# Mutating a nanobody against a Giardia SGF29 domain protein

The surface this nanobody covers is a mix of exposed tryptophans, aliphatic side chains and polar groups, spread largely over loops and strands, with an arginine among them. It belongs to an SGF29 C-terminal domain-containing protein from Giardia.

Target sequence: MQKGQSVVAYVKVPYDDEMCWILANLIEVESTDGTCVVEDIVEEQPNMKRESYRVSSKHVVKFPQRGAEYKAGDRVLAVWYETNTQNWTSILYPATVLQAYPSTSIPSSVVVKLRYDGDPKISYINALWVIAAPEL

Starting nanobody: EVQLVESGGGVVQPGGSLRLSCAASGSISGISISAWYRQAPGKQRELVALILLFNITYSADSVKGRFTISRVNAKDTVYLQMNSLRPEDTALYYCYMYKNSGEDPKEYWGQGTLVTVSS

All structures and outcomes here come from computation, not measurement. Numbering runs sequentially along each chain, without an antibody scheme. Every mutation is in the binder, and each variant is built on the running best and compared with it.

## Y58S

For the Y58S variant, we'd expect binding to be stronger than the starting design's. In CDR2, the tyrosine lies against target R66 and hydrogen bonds to it. Serine keeps a hydrogen bond there and also touches target P64.

Binder L50 and the backbone of binder S59 now reach R66 too, and binder S32 gains a hydrogen bond to target W129. Removing the ring probably lets CDR2 settle closer around the arginine. Y58S carries forward.

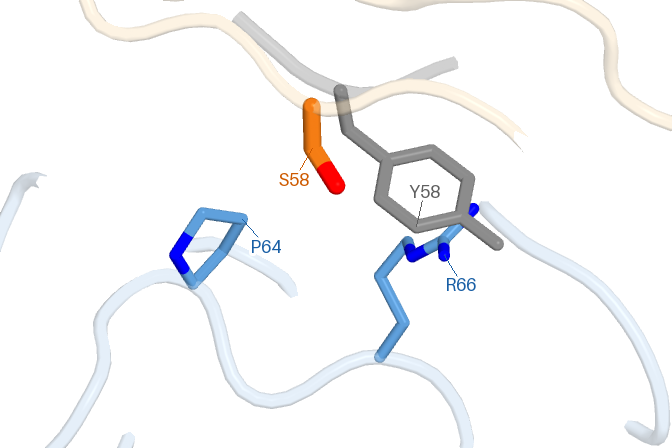
Y58S beside target P64 and R66, with the old side chain in gray, the new one in orange and target residues in blue. Dashes in these pictures mark polar contacts in a single prediction; only those that persist from model to model count as bonds in the text.

## F54L

The F54L variant's predicted grip on the target is far looser than before. The CDR2 phenylalanine rests against target L23, I41, V42 and S90, a mostly greasy patch. With leucine, the binder can't be placed reliably, so there are no new contacts to read. Hydrophobicity alone seems insufficient here, and the ring's reach and flat face may matter.

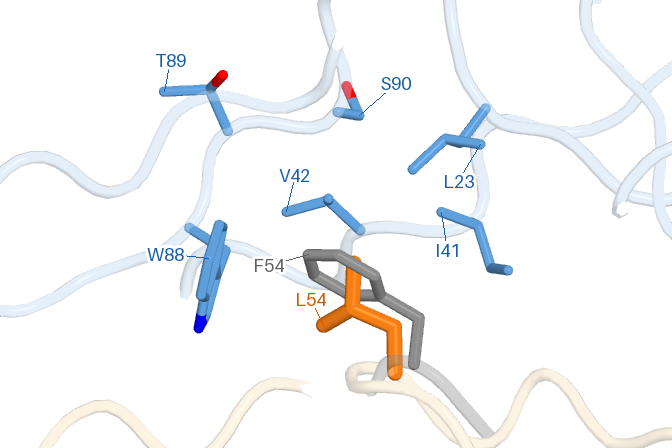
F54L with target L23, I41, V42 and S90.

## S32T and Y98F

Carrying S32T and Y98F, the binder is predicted to attach more firmly. In CDR1, threonine keeps serine's contacts with target W88 and W129, including the hydrogen bond to W129. In CDR3, phenylalanine retains tyrosine's contact with target N126 and adds V111. Binder P105 also meets V111, and binder E103 reaches target Y124.

An extra methyl beside tryptophans and a less polar ring beside valine both make chemical sense, but we can't separate their effects. Both mutations stay.

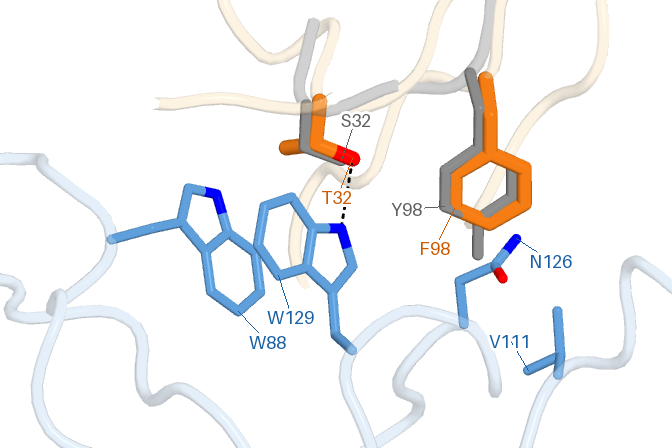
S32T and Y98F with target W88, V111, N126 and W129.

## N100Q and G102P

If you make N100Q and G102P in CDR3, predicted binding stays about where it is. N100 touches target W88 and hydrogen bonds to the backbone of Y124. The longer glutamine does both, while adding contact with target I125 and a backbone hydrogen bond at N126. Proline, like the glycine it replaces, only grazes the target near Y124.

Meanwhile, binder F54 loses target T89 and binder E103 loses Y124. Gains and losses may simply cancel, and the running best is unchanged.

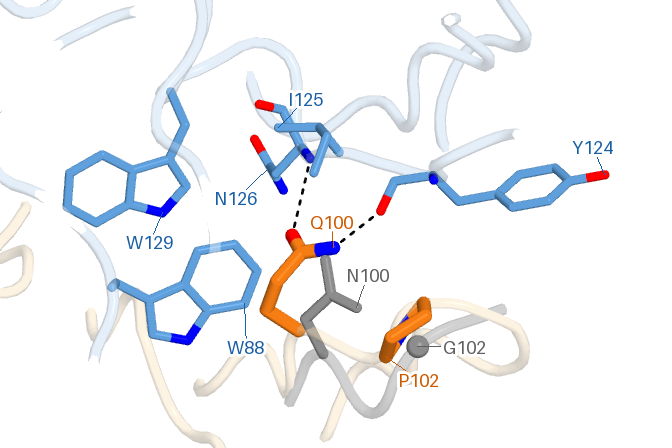
N100Q and G102P with target W88, Y124, I125 and N126.

## I33Y and L53M

Adding I33Y and L53M should make binding much weaker. I33 in CDR1 touches target N126, L128 and W129, whereas tyrosine keeps only L128. Methionine in CDR2 preserves leucine's contacts with target W88 and W129.

Binder T32 also loses its hydrogen bond to W129, and binder L52 and F98 let go of target F63 and V111, respectively. A bulky tyrosine propping the interface open would explain this, though methionine may share the responsibility.

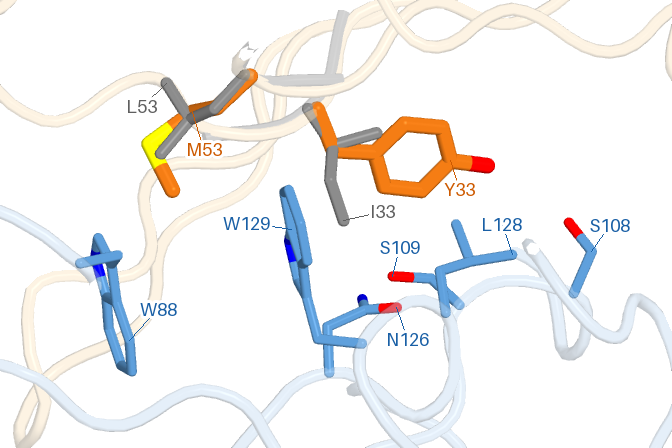
I33Y and L53M with target W88, N126, L128 and W129.

## F54Y and N100H

For the F54Y and N100H variant, we'd expect stronger binding than the running best's. Tyrosine keeps the ring against target L23, I41 and V42, giving up T89 and S90 but gaining a hydrogen bond to the backbone of W88. Histidine stays against W88 without asparagine's bond to the target Y124 backbone.

Elsewhere, binder Y37 meets target P107, and both it and binder Y96 hydrogen bond to the backbone of target S108, although binder T32 loses its bond to W129. The new hydroxyl plausibly anchors the ring, but the gain belongs to the pair, and both carry forward.

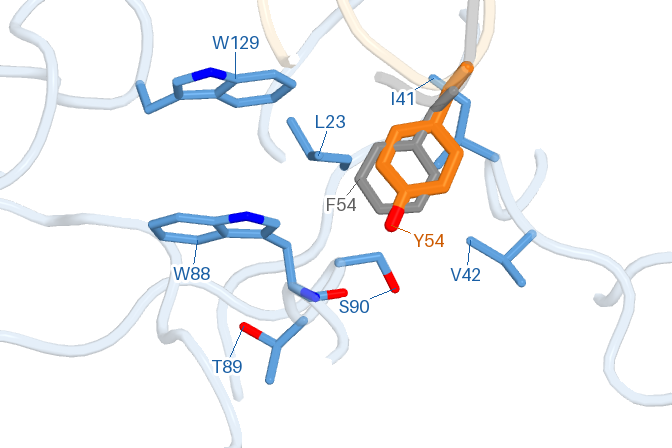
F54Y with target L23, I41, V42 and W88.

## L50M and S59T

With L50M and S59T in CDR2, the modelled grip is far looser than before. Methionine touches target R66 and L128 just as leucine does. Threonine, however, loses the backbone hydrogen bond that S59 makes to R66 and hardly reaches that residue. Binder L52 also comes away from target F63 and P64. These look like conservative swaps, yet together they seem to unsettle the fit of CDR2.

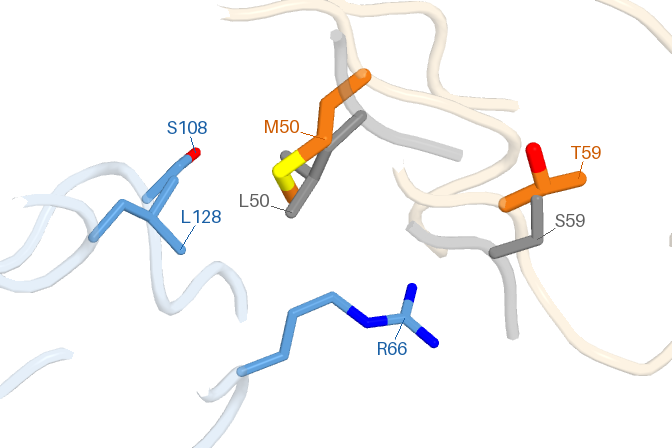
L50M and S59T with target R66 and L128.

## L53G and F98D

Carrying L53G and F98D, the binder is expected to attach much less firmly. Glycine leaves little of leucine's contact with target W88 and W129. Aspartate hydrogen bonds to target N126 but gives up the ring's packing against it and V111.

The binder shifts, with its T32 moving from target W88 to Y81 and its Y37 losing target P107 and the S108 backbone. Stripping hydrophobic surface from two places probably costs more than the new polar contact repays.

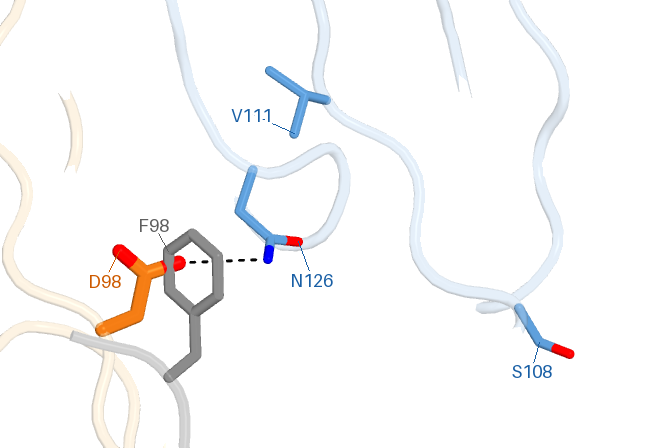
F98D with target S108, V111 and N126.

## Y54D

If you make Y54D, predicted binding goes down sharply. Tyrosine covers target L23, I41 and V42 and bonds to the W88 backbone, while the aspartate variant has no trustworthy modelled position. A short, charged side chain is a poor match for that greasy patch. Since leucine also does badly here, losing the ring is the likely common cause.

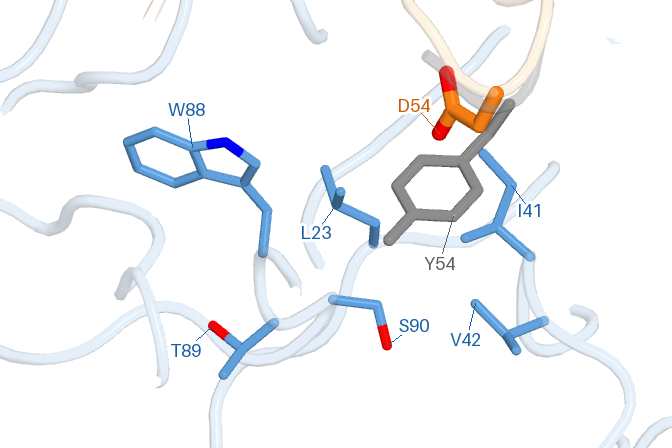
Y54D laid onto the earlier design's pose, with target L23, I41, V42 and W88.

## L52F

Adding L52F should weaken binding considerably. In CDR2, leucine sits against target F63, P64 and W129. Phenylalanine keeps these and adds L128, while binder T32 regains its hydrogen bond to W129.

Locally that looks attractive, but binder Y37 and Y96 lose their hydrogen bonds to target S108. The larger ring may change how the whole binder sits, so it pays to look beyond the mutated residue.

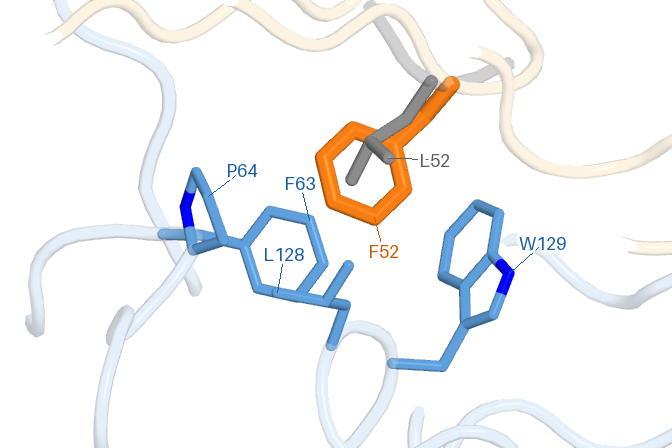
L52F with target F63, P64, L128 and W129.

## F98I and H100I

For the F98I and H100I variant, we'd expect binding to be far weaker than the running best's. Isoleucine at 98 loses target V111 and only brushes N126, while isoleucine at 100 still touches target W88 as histidine does. Binder Y37 and Y96 lose their bonds to the target S108 backbone. The contacts point more toward the missing ring at 98, though neither mutation is tested alone.

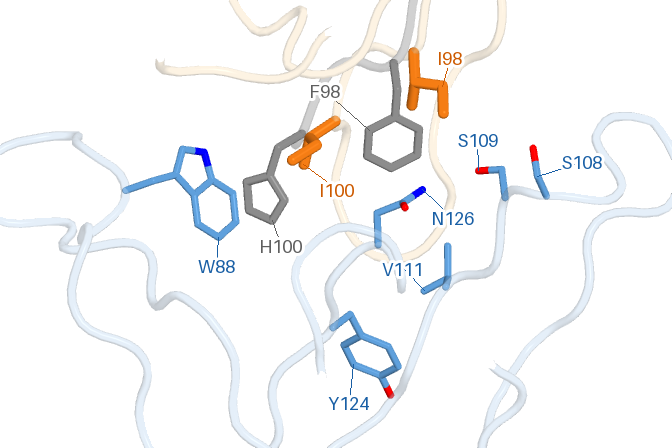
F98I and H100I with target W88, V111 and N126.

## I33S and F98S

The I33S and F98S variant's predicted grip is much looser than before. Serine at 33 trades packing against target N126 and L128 for a hydrogen bond to W129. Serine at 98 trades packing against target V111 and N126 for a hydrogen bond to N126.

The binder moves and picks up further polar contacts, but its L50 leaves target L128 and its Y37 leaves target P107 and the S108 backbone. The new hydrogen bonds apparently can't replace the lost nonpolar bulk.

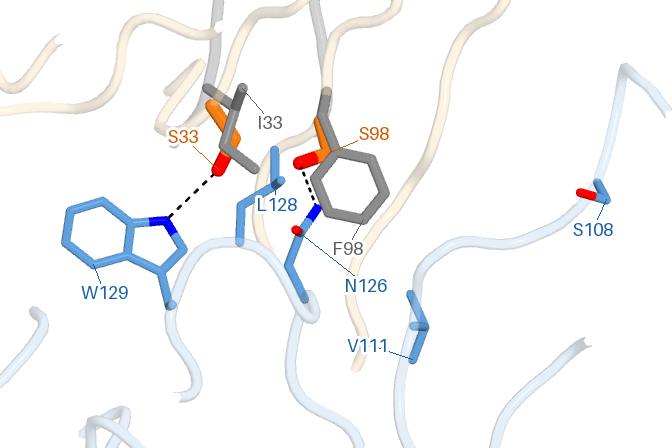
I33S and F98S with target V111, N126, L128 and W129.

## I56F and E107N

Carrying I56F and E107N, the binder is predicted to attach less firmly. Phenylalanine in CDR2 meets the same target residues as isoleucine: S6, L23, I41 and F63. Position 107 in CDR3 only skims target S109 with either side chain, and binder Y96 gains a hydrogen bond to the S109 backbone. These contacts don't explain the decline.

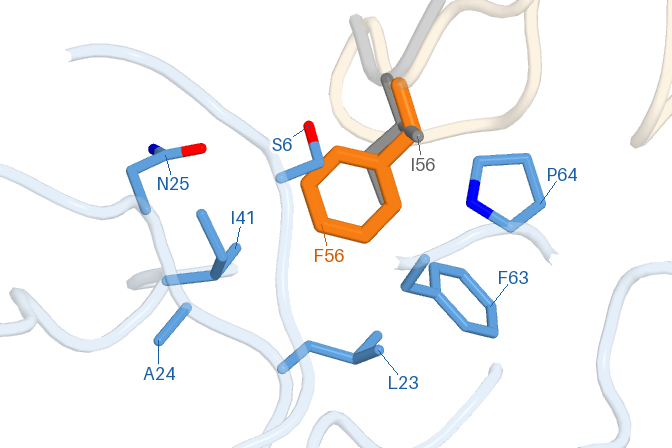
I56F with target S6, L23, I41 and F63.

## L53P and P105Y

If you make L53P and P105Y, expected binding falls a long way. Proline at 53 keeps target W129 but loses W88. Tyrosine at 105, in CDR3, keeps target V111 and adds Y124, and binder E103 reaches target K121.

Binder Y37, though, loses target P107 and its hydrogen bonds to S108. Moving proline into one loop and out of another could reshape both, so the cause is hard to assign.

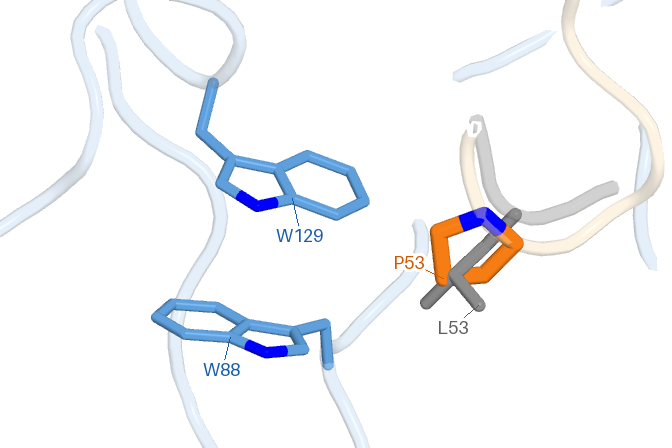
L53P with target W88 and W129.

## L50F and L52K

Adding L50F and L52K should make binding far weaker. The original leucines cover target R66 and L128 from position 50, and F63, P64 and W129 from position 52. No dependable complex emerges for the variant. Crowding at 50 and a charge among nonpolar groups at 52 are both plausible problems.

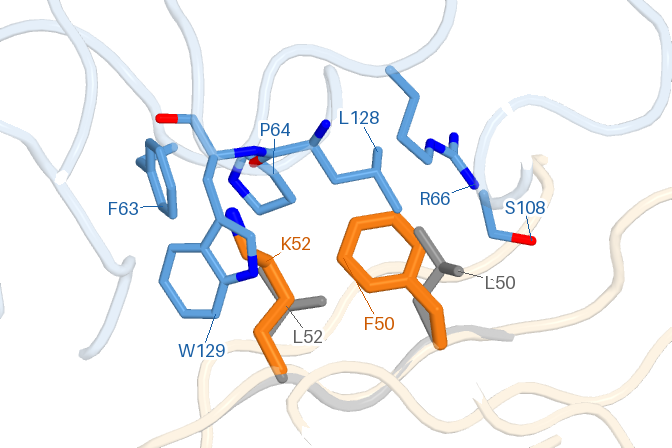
L50F and L52K laid onto the earlier design's pose, with target F63, P64, R66, L128 and W129.

## I33L and L52Y

For the I33L and L52Y variant, we'd expect much weaker binding than the running best's. I33 normally touches target N126 and L128, and L52 touches target F63, P64 and W129, but the variant's placement is too uncertain to compare. Given the L52F result, another ring at 52 is the natural suspect. We learn little about I33L itself.

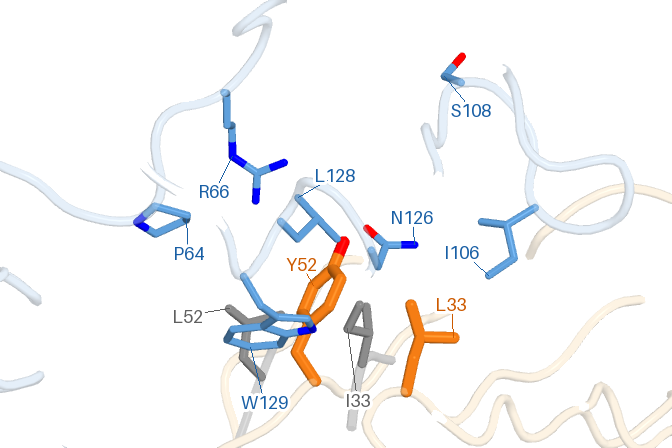
I33L and L52Y with target P64, N126, L128 and W129.

## L52W

The L52W variant's computed grip is far looser than before. The largest side chain replaces leucine among target F63, P64 and W129, and again no convincing binding arrangement is found. Alongside L52F, this single mutation suggests a space that suits leucine and accommodates rings poorly, despite its aromatic lining.

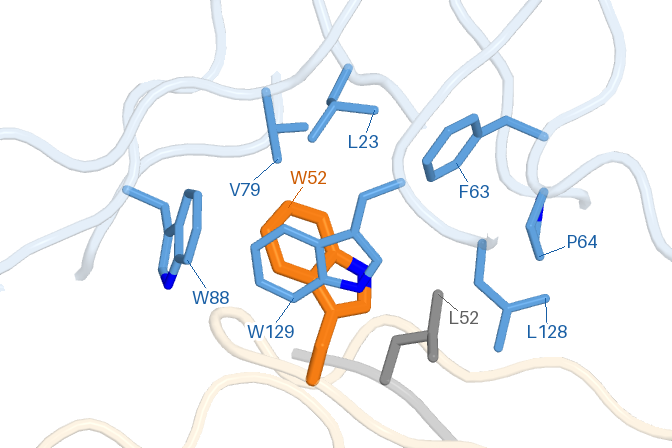
L52W with target F63, P64, L128 and W129.

## S58D

Carrying S58D, the binder is predicted to attach with about equal firmness. Aspartate keeps serine's contact with target P64, lies against R66, and turns the hydrogen bond to that arginine into a salt bridge.

However, the binder's own K64 now sits close to target R66. That repulsion, or the cost of pulling water off the charges, may offset the salt bridge. Serine stays in the running best.

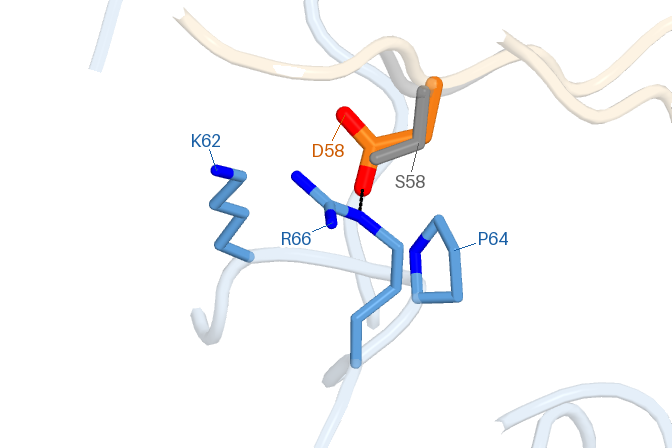
S58D with target P64 and R66.

## The overall best design

The best design carries S32T, F54Y, Y58S, Y98F and N100H. It is predicted to bind far better than the starting nanobody, and its modelled interface is confident.

Final sequence: EVQLVESGGGVVQPGGSLRLSCAASGSISGITISAWYRQAPGKQRELVALILLYNITSSADSVKGRFTISRVNAKDTVYLQMNSLRPEDTALYYCYMFKHSGEDPKEYWGQGTLVTVSS

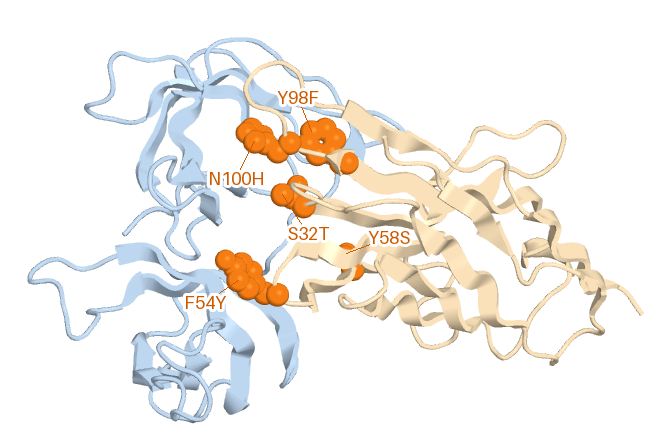
The whole final complex, with the target in pale blue, the binder in pale orange and side chains that differ from the start as orange spheres.

## What this target wants from a binder

The predictions favor a closely fitted hydrophobic interface, with CDR2 carrying much of it. Binder position 54 wants an aromatic ring over target L23, I41 and V42, with tyrosine also reaching the W88 backbone. Position 52 wants leucine against target F63, P64 and W129. Near target R66, a small polar residue at 58 is favored over tyrosine, and aspartate does about as well as serine.

The evidence elsewhere comes from paired mutations and is less certain. It favors phenylalanine at 98 against target V111 and N126, and keeping the binder's aliphatic I33, L50, L53 and I56. Binder T32 and H100 sit alongside target W88, though position 100 appears to accept several polar side chains.

Avoid rings at 52, leucine or aspartate at 54, and trading hydrophobic packing for small polar groups at 33 and 98. Also watch the hydrogen bonds from binder Y37 and Y96 to target S108, and from the binder S59 backbone to target R66. Losing them accompanies several large predicted drops, even when the mutated residue gains contacts of its own.